# Designing a minibinder against a Streptomyces primase/polymerase domain protein

The target is the DNA primase/polymerase bifunctional N-terminal domain-containing protein from Streptomyces.

Target sequence: MPTNALPWTLPADCSVRMLPAGRWWDAVHVPRALGEHALRLLGDATGAVIDDPGGKRLAWLVEPGAADLWDMSRLPRVELRGSATFIYVPGVDRTEGPGVHWRVPLAPGRYLTEPAFLLAVLQMATRVAR

Starting binder sequence: NVMEETEKIIKEIAEEKKKEVKKGEFKGFSNFDDKVYYKTLFSFALEISDIIEEKFPNLDEEEWKEVSDYIIPKLKKVLKELKELIKEKQ

This is the structural model for those sequences.
Amino acid sequence: MPTNALPWTLPADCSVRMLPAGRWWDAVHVPRALGEHALRLLGDATGAVIDDPGGKRLAWLVEPGAADLWDMSRLPRVELRGSATFIYVPGVDRTEGPGVHWRVPLAPGRYLTEPAFLLAVLQMATRVAR
Amino acid sequence: NVMEETEKIIKEIAEEKKKEVKKGEFKGFSNFDDKVYYKTLFSFALEISDIIEEKFPNLDEEEWKEVSDYIIPKLKKVLKELKELIKEKQ
Repeated sequence: MPTNALPWTLPADCSVRMLPAGRWWDAVHVPRALGEHALRLLGDATGAVIDDPGGKRLAWLVEPGAADLWDMSRLPRVELRGSATFIYVPGVDRTEGPGVHWRVPLAPGRYLTEPAFLLAVLQMATRVAR
Repeated sequence: NVMEETEKIIKEIAEEKKKEVKKGEFKGFSNFDDKVYYKTLFSFALEISDIIEEKFPNLDEEEWKEVSDYIIPKLKKVLKELKELIKEKQ
């Protein structure tokens, strides 16, 4: 019951909706190849992950403002979505395509990813030789 | 080769941290909850990754993927050893 009380989640039978970032979470959008690698490195430490097959991106949810001080010069293909932006959010049990879905489903007390962990694995996964 | 150097660096950091634990100077974790564990793990992983990037600035994407995928499992073993040393000290 507590997990179903999140004010922003969509019902089980729901389609995909645009929700504002910056209120309950910020979103970290990552190109698929980079994101798959980062997810592998994070392992059990990851929070929920949104998969957008059409955009070829994965998205992590972090505490609002947590990524504001990140050095984005080391993460050139990563996009941060905070206040004044929107992201597509799938219904809570939409865990497969086609279309936007949860790659890693919502879980009680673990849907946000610790910003420091995410930053570290993104920096590790980013190819620097190019 | 880069994998041999990566293993060497991991071993050097492991030995350094073991010495710090034995001297009572290690600050990595005072208890063993999951948040402290993962913070330590990813901090070490990033430190090692930065060292490798500096030493091998011309790795291609596949080489870099291999290095980065190697680091995390090896560090988990190191942290297990450090946990046992800290436990023995208590």

All structures and binding outcomes here are a model's predictions, computed rather than measured.

## Helices 2 and 3 and the loop between them

The first design makes the substitutions L46F and I72Q in the starting binder. Predicted binding is greatly reduced. In the starting binder, L46 on helix 2 rests against target A120 and Q123, while I72 on helix 3 grazes target L41 and M124. The model cannot place the variant reliably, so there are no new contacts to read. A bulky ring at 46 or a polar amide at 72 could each suit this largely nonpolar surface poorly. The starting binder remains the current lead.

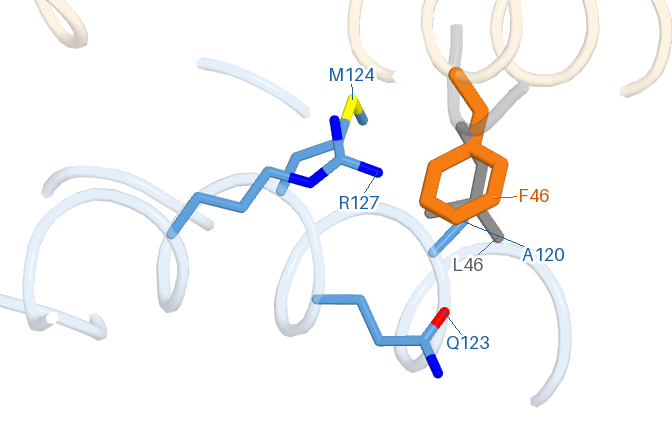
Binder substitution L46F with target A120, Q123, M124 and R127, showing the old side chain in gray, the new one in orange and target residues in blue. Throughout, dashed lines are the polar contacts of just the one model drawn; the discussion ignores those that don't recur across predictions.

Next come F42L and K65E, and the design falls far behind in the prediction. Binder F42 lies against target L42, A45, F117 and V121. The smaller leucine keeps target F117 and V121 and adds A120, but lets go of target L42 and A45. Binder E65 still touches target H37 and forms a salt bridge with target R40, while binder D69 loses its hydrogen bond to that histidine. Poorer filling of the hydrophobic patch plausibly outweighs the new charge pairing.

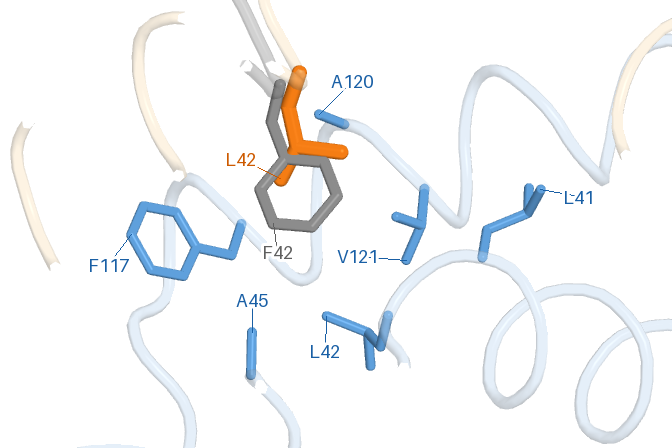
Binder F42L among target L41, L42, A45, F117, A120 and V121.

With L59D and D60E in the loop, the binder is less likely to bind, by the model. Both original residues brush target R127. Afterwards the binder sits differently, with D59 against target V128 and E60 making no lasting contact. Trading a leucine for a charge may alter how the loop holds the helices, though either substitution could be responsible.

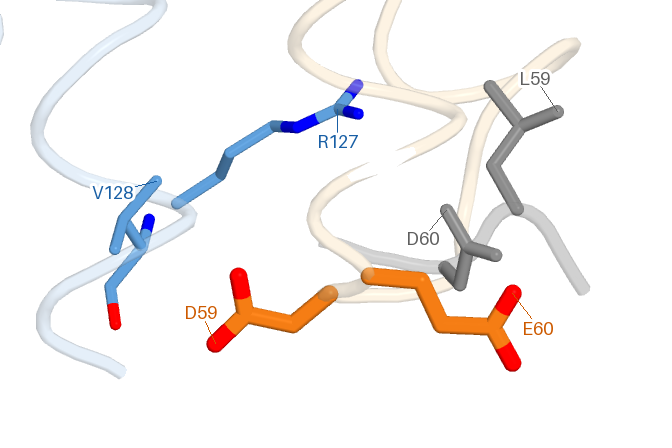
Binder L59D and D60E near target R127 and V128, with the old binder laid onto the new pose.

Pairing D50N with S68T makes the modelled interaction stronger. Binder position 50 only skims target R74, before and after. At 68, threonine preserves serine's hydrogen bond to target H37 and also reaches target M124. Its extra methyl group is a reasonable explanation, since it adds nonpolar surface without giving up the hydroxyl, but a contribution from D50N cannot be excluded. This design becomes the current lead, and both substitutions carry forward.

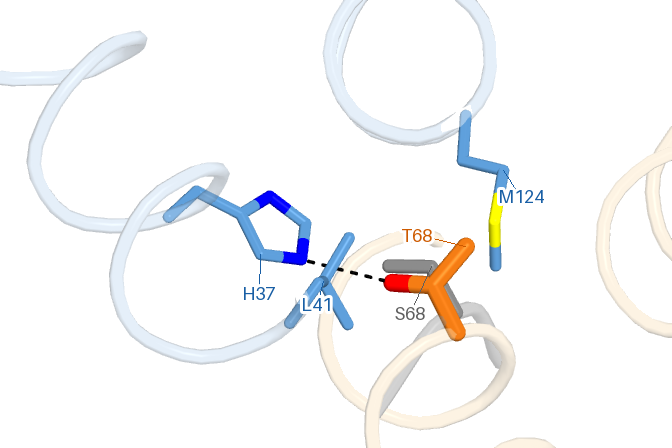
Binder S68T beside target H37, L41 and M124.

Adding E53K and T68I leaves predicted binding essentially unchanged. Binder position 53 exchanges contact with target V128 for a hydrogen bond to the backbone of target T126. I68 cannot hydrogen bond through its side chain to target H37, but it nestles against target H37, L41 and M124. Broader packing may compensate for the missing hydroxyl. The current lead retains E53 and T68.

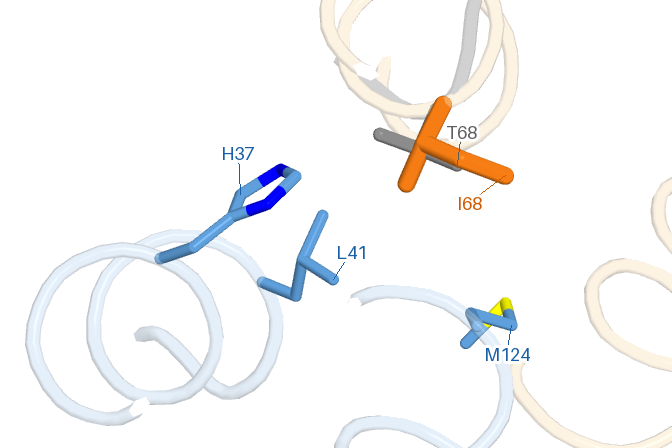
Binder T68I with target H37, L41 and M124.

The combination of L46E and E61Q is predicted to be strongly deleterious. Binder L46 sits on target A120, whereas glutamate makes only glancing contact with target A120, Q123, M124 and R127. Binder Q61 moves from the fringe of target R127 onto target V128, and binder E53 gains salt bridges to target R127 and R130. These additions do not rescue the design, which suggests that a carboxylate is costly where leucine covered nonpolar surface.

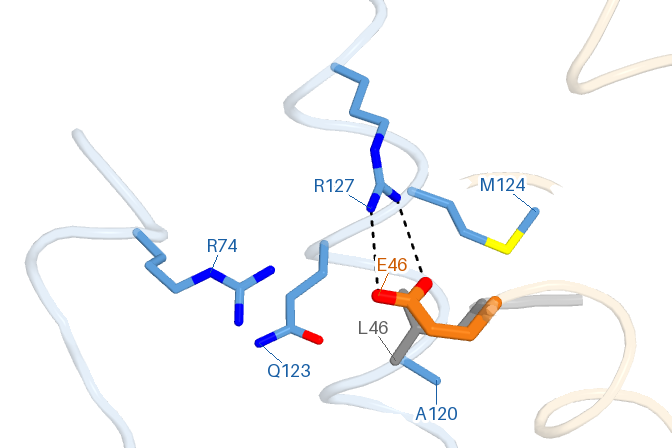
Binder L46E with target A120, Q123, M124 and R127.

The next design combines K35S with the reversion T68S, and it comes out behind in the prediction. Binder K35 forms a salt bridge with target E114, which the short, neutral serine cannot replace. S68 now only grazes target H37, L41 and M124, and binder W64 loses its hydrogen bond to the backbone of target M124. Both substituted positions give up contacts, so the cost may be shared.

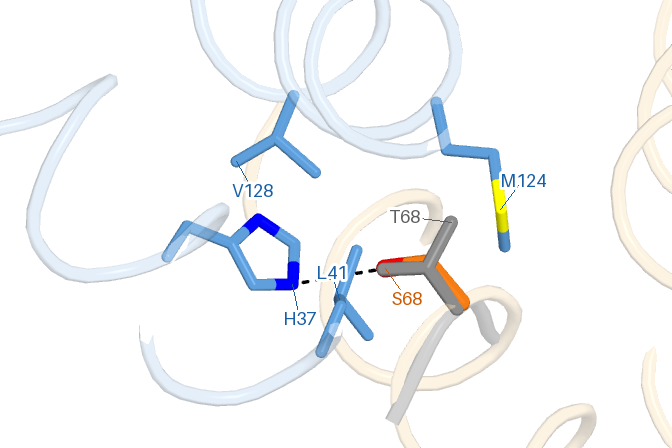
Binder T68S near target H37, L41, M124 and V128.

## The target's F117 patch and the surrounding surface

F42K together with D60N makes the binder far less likely to bind, by the model. No dependable bound arrangement emerges. In the current lead, D60 hardly reaches target R127, while F42 covers target L42, A45, F117 and V121. The likelier cause is therefore the lysine, which removes the aromatic ring and brings a charge to a hydrophobic patch.

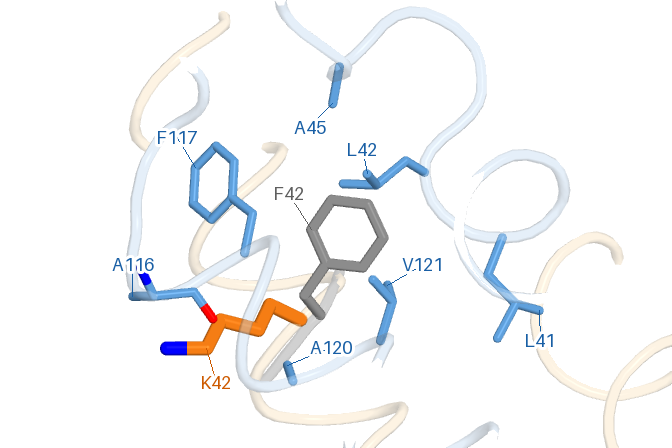
Binder F42K laid onto the earlier design's pose, with target L42, A45, F117 and V121.

When F42W accompanies L59Y, the modelled interaction gets much weaker. The binder's placement is again uncertain. The current lead uses F42 on the hydrophobic patch and the backbone of L59 to hydrogen bond with target R127. Tryptophan is aromatic but may be too large, which, alongside leucine and lysine, suggests a site matched to phenylalanine. The loop tyrosine could also contribute.

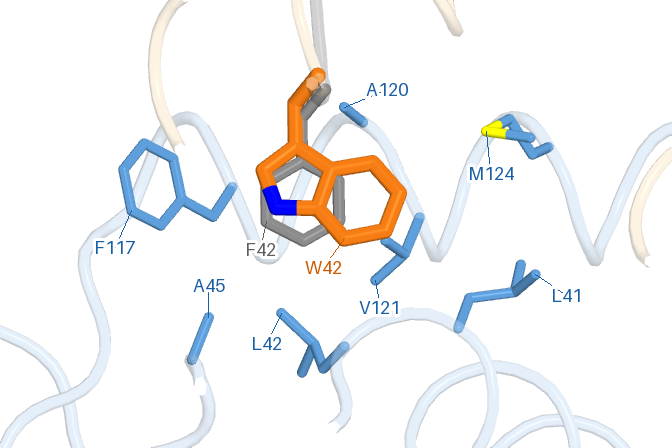
Binder F42W among target L42, A45, F117, V121 and M124.

K39R with E61N is predicted to be neutral. Lysine and arginine at binder position 39 both just brush target F117. Binder E61 has only a marginal contact with target R127, and N61 has no persistent one. Little is gained or lost at the interface, and the current lead stays.

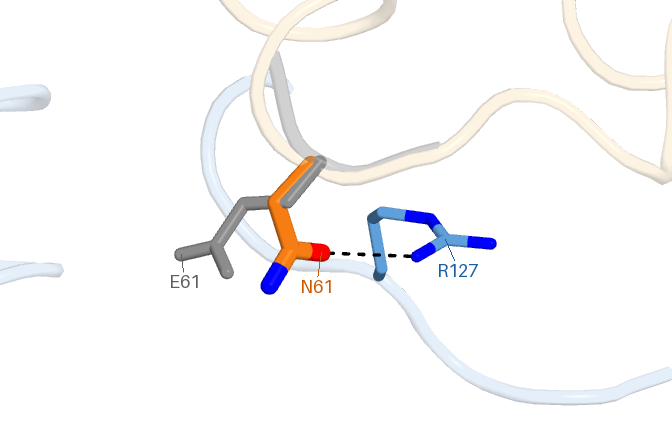
Binder E61N near target R127.

A design carrying D69I and I72Y finishes far behind in the prediction. Binder D69 pairs with the positive charge of target R40, whereas isoleucine finds no steady partner. Binder I72 lies against target L41 and M124. Tyrosine keeps the contact with target L41 and hydrogen bonds to its backbone, but leaves the methionine. The new bond apparently does not repay the lost salt bridge and packing.

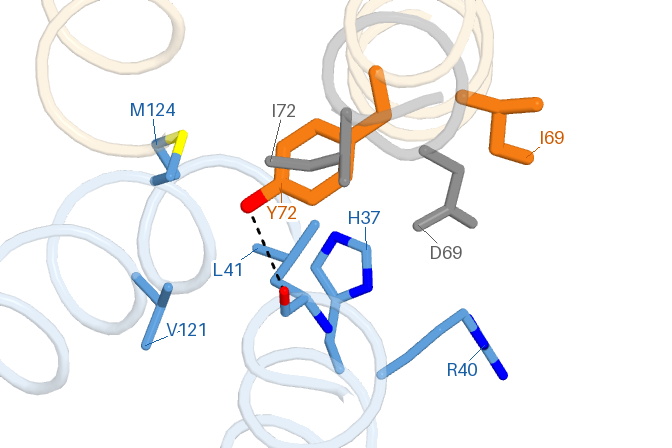
Binder I72Y and D69I with target H37, R40, L41, V121 and M124.

After Y38F and L59R, predicted binding is sharply reduced. Binder Y38 rests on target D44, A45 and F117, but the variant docks differently, with F38 against target A66 and P115. At binder position 59, the backbone hydrogen bond to target R127 gives way to a bond from the new arginine to that residue's backbone. The contacts do not show whether the missing hydroxyl or the altered loop drives the move.

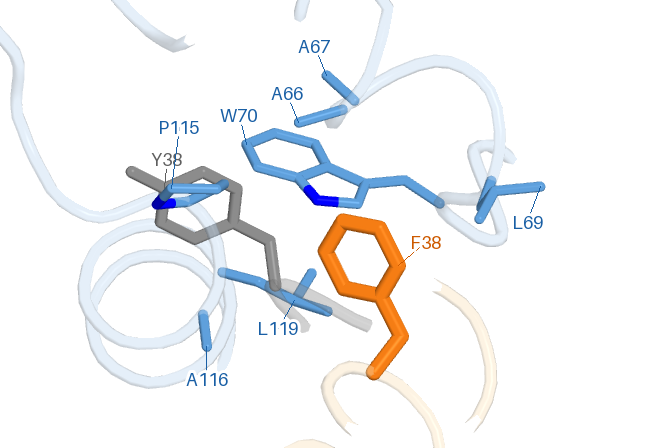
Binder Y38F near target A66, W70 and P115, with the old binder laid onto the new pose.

K35E and L46M follow, and the modelled interaction becomes far weaker. Reversing the charge at binder position 35 removes the salt bridge to target E114 and may introduce repulsion. M46 keeps leucine's contact with target A120 and also meets target Q123. This makes the charge reversal the more obvious suspect, although the more flexible methionine may carry its own cost.

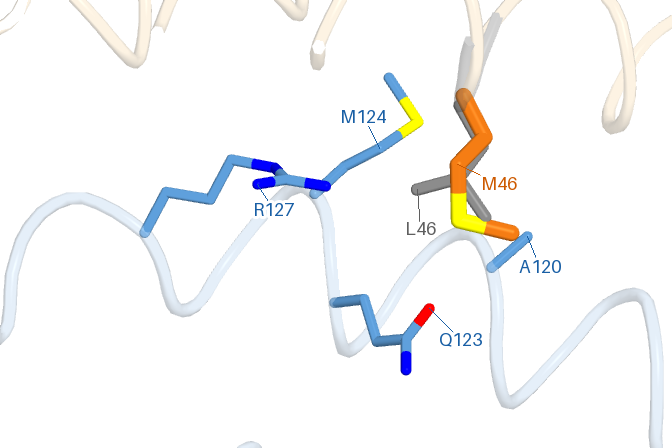
Binder L46M beside target A120, Q123, M124 and R127.

## Target H37, M124 and the interface rim

With A45G and K65I, the design comes out ahead in the prediction. Binder I65 leans on target H37 as lysine did, but offers a compact, uncharged surface. Glycine at binder position 45 largely gives up alanine's contact with target M124, and neighboring L46 takes that contact up. Removing the methyl may let helix 2 settle differently, or isoleucine may suit the histidine ring better. The gain comes despite the loss of binder L59's backbone hydrogen bond to target R127. Both substitutions join the current lead.

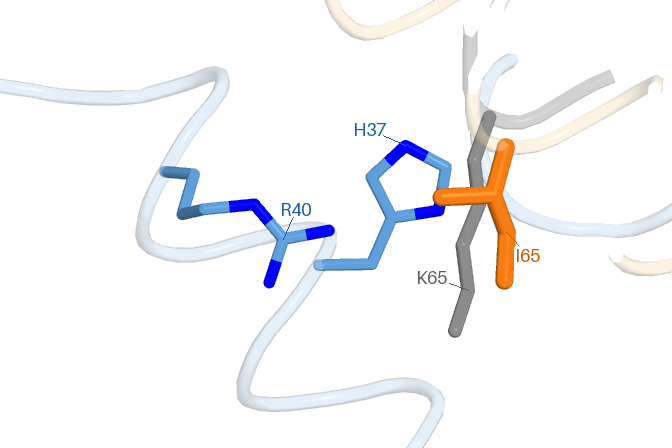
Binder K65I with target H37 and R40.

Against this current lead, K39R and E47Q leave predicted binding about the same. Binder K39 now lies against target F117, and arginine loosens that contact. Binder position 47 has no steady partner on the target in either form. The backbone bond from binder L59 to target R127 returns without evident benefit, and neither substitution is kept.

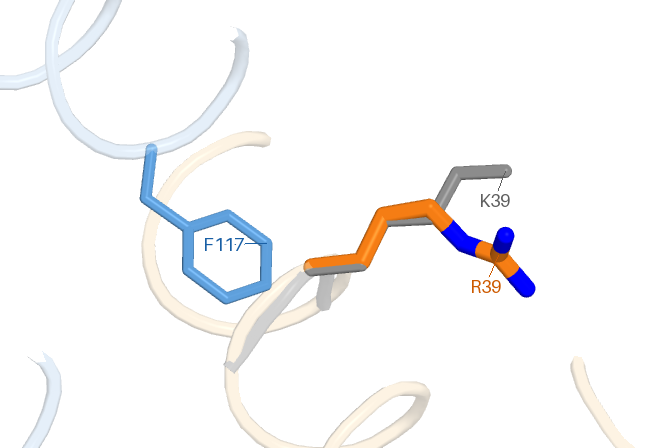
Binder K39R beside target F117.

T40I plus E61D is about as likely to bind as the current lead, by the model. Binder position 40 makes no lasting contact before or after. D61 turns a faint contact with target R127 into a salt bridge, while binder I72 slips off target L41. The changes may offset each other, or a salt bridge at the rim may simply be worth little. The current lead stands.

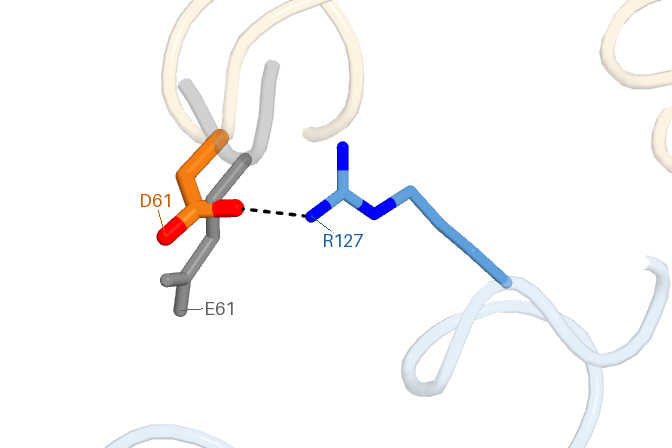
Binder E61D with target R127.

L46E returns, this time with I65V, and the pair is predicted to be deleterious. In the current lead, L46 spans target A120, Q123 and M124. Glutamate stays on target A120 and hydrogen bonds to target Q123, but no longer covers the methionine. Binder V65 maintains the contact with target H37. As with the earlier glutamate, the result suggests that position 46 is better served by leucine's packing, though the smaller valine may also matter.

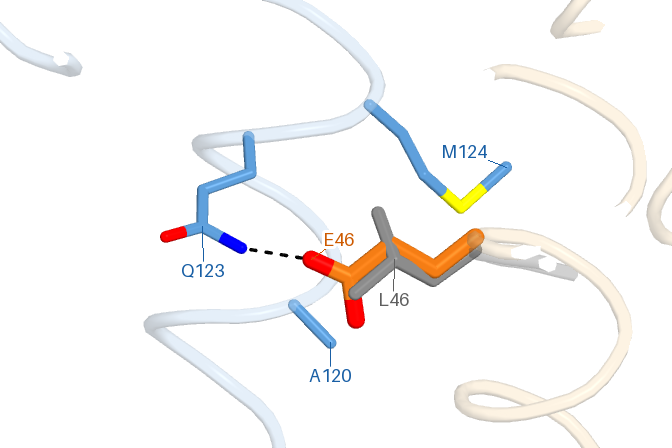
Binder L46E against target A120, Q123 and M124.

Combining K39R and E61D gives a design that draws level in the prediction. Binder R39 again eases away from target F117. D61 only grazes target R130, so its earlier salt bridge to target R127 does not recur and looks like a weak preference at most. Neither substitution carries forward.

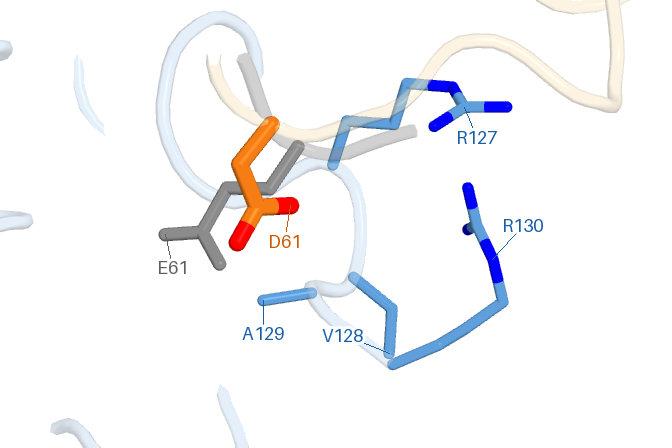
Binder E61D near target R127, V128, A129 and R130.

With K39R and K89L, the modelled interaction holds steady. Arginine once more makes lighter contact with target F117 than lysine does. Binder position 89, at the far end of helix 3, has no stable target contact with either side chain. The current lead is retained.

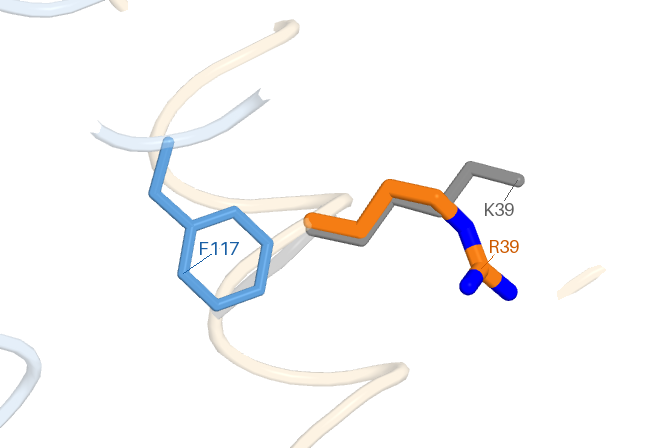
Binder K39R next to target F117.

## What the target wants from a binder

The best design overall carries A45G, D50N, K65I and S68T. It comes out far ahead of the starting binder in the prediction, and the model is confident in its interface.

Final binder sequence: NVMEETEKIIKEIAEEKKKEVKKGEFKGFSNFDDKVYYKTLFSFGLEISNIIEEKFPNLDEEEWIEVTDYIIPKLKKVLKELKELIKEKQ

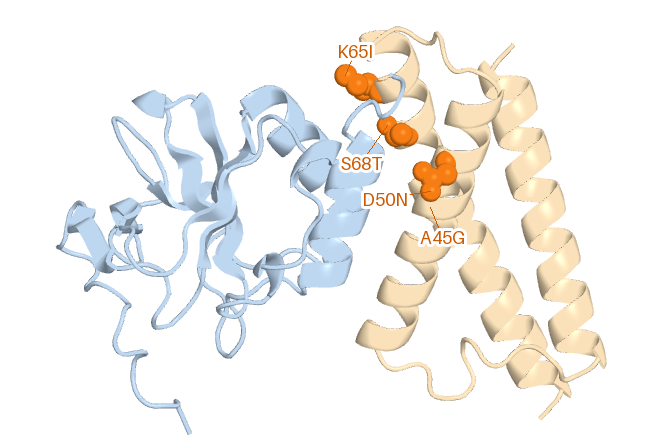
The whole final complex, with the target in pale blue, the binder in pale orange and side chains that differ from the start as orange spheres.

The predictions favor a closely fitted hydrophobic face on helix 2. Binder F42 covers target L42, A45, F117 and V121. It is flanked by binder Y38 on target D44, A45 and F117, and by binder L46 on target A120, Q123 and M124. Every design that replaces one of these binder residues falls behind, even with a chemically similar side chain. Because substitutions always come in pairs, preferences at single positions remain inferences.

On helix 3, the model favors isoleucine at 65 against target H37 and at 72 against target L41 and M124. Position 68 appears to want more nonpolar bulk than serine offers, and threonine supplies it while hydrogen bonding to target H37. Binder W64, never varied, bonds to the backbone of target M124 and rests on target R127. Complementary charges complete the interface, with binder K35 opposite target E114 and binder D69 opposite target R40.

The predictions argue against placing charges at binder positions 42 or 46, resizing F42, putting polar groups at 72, removing the salt bridges at 35 and 69, or replacing loop residue L59. Arginine at 39 and the substitutions tried at 40, 47 and 89 appear tolerated but bring no predicted gain. Extra salt bridges to target R127 and R130 do not make up for disturbing the central packing.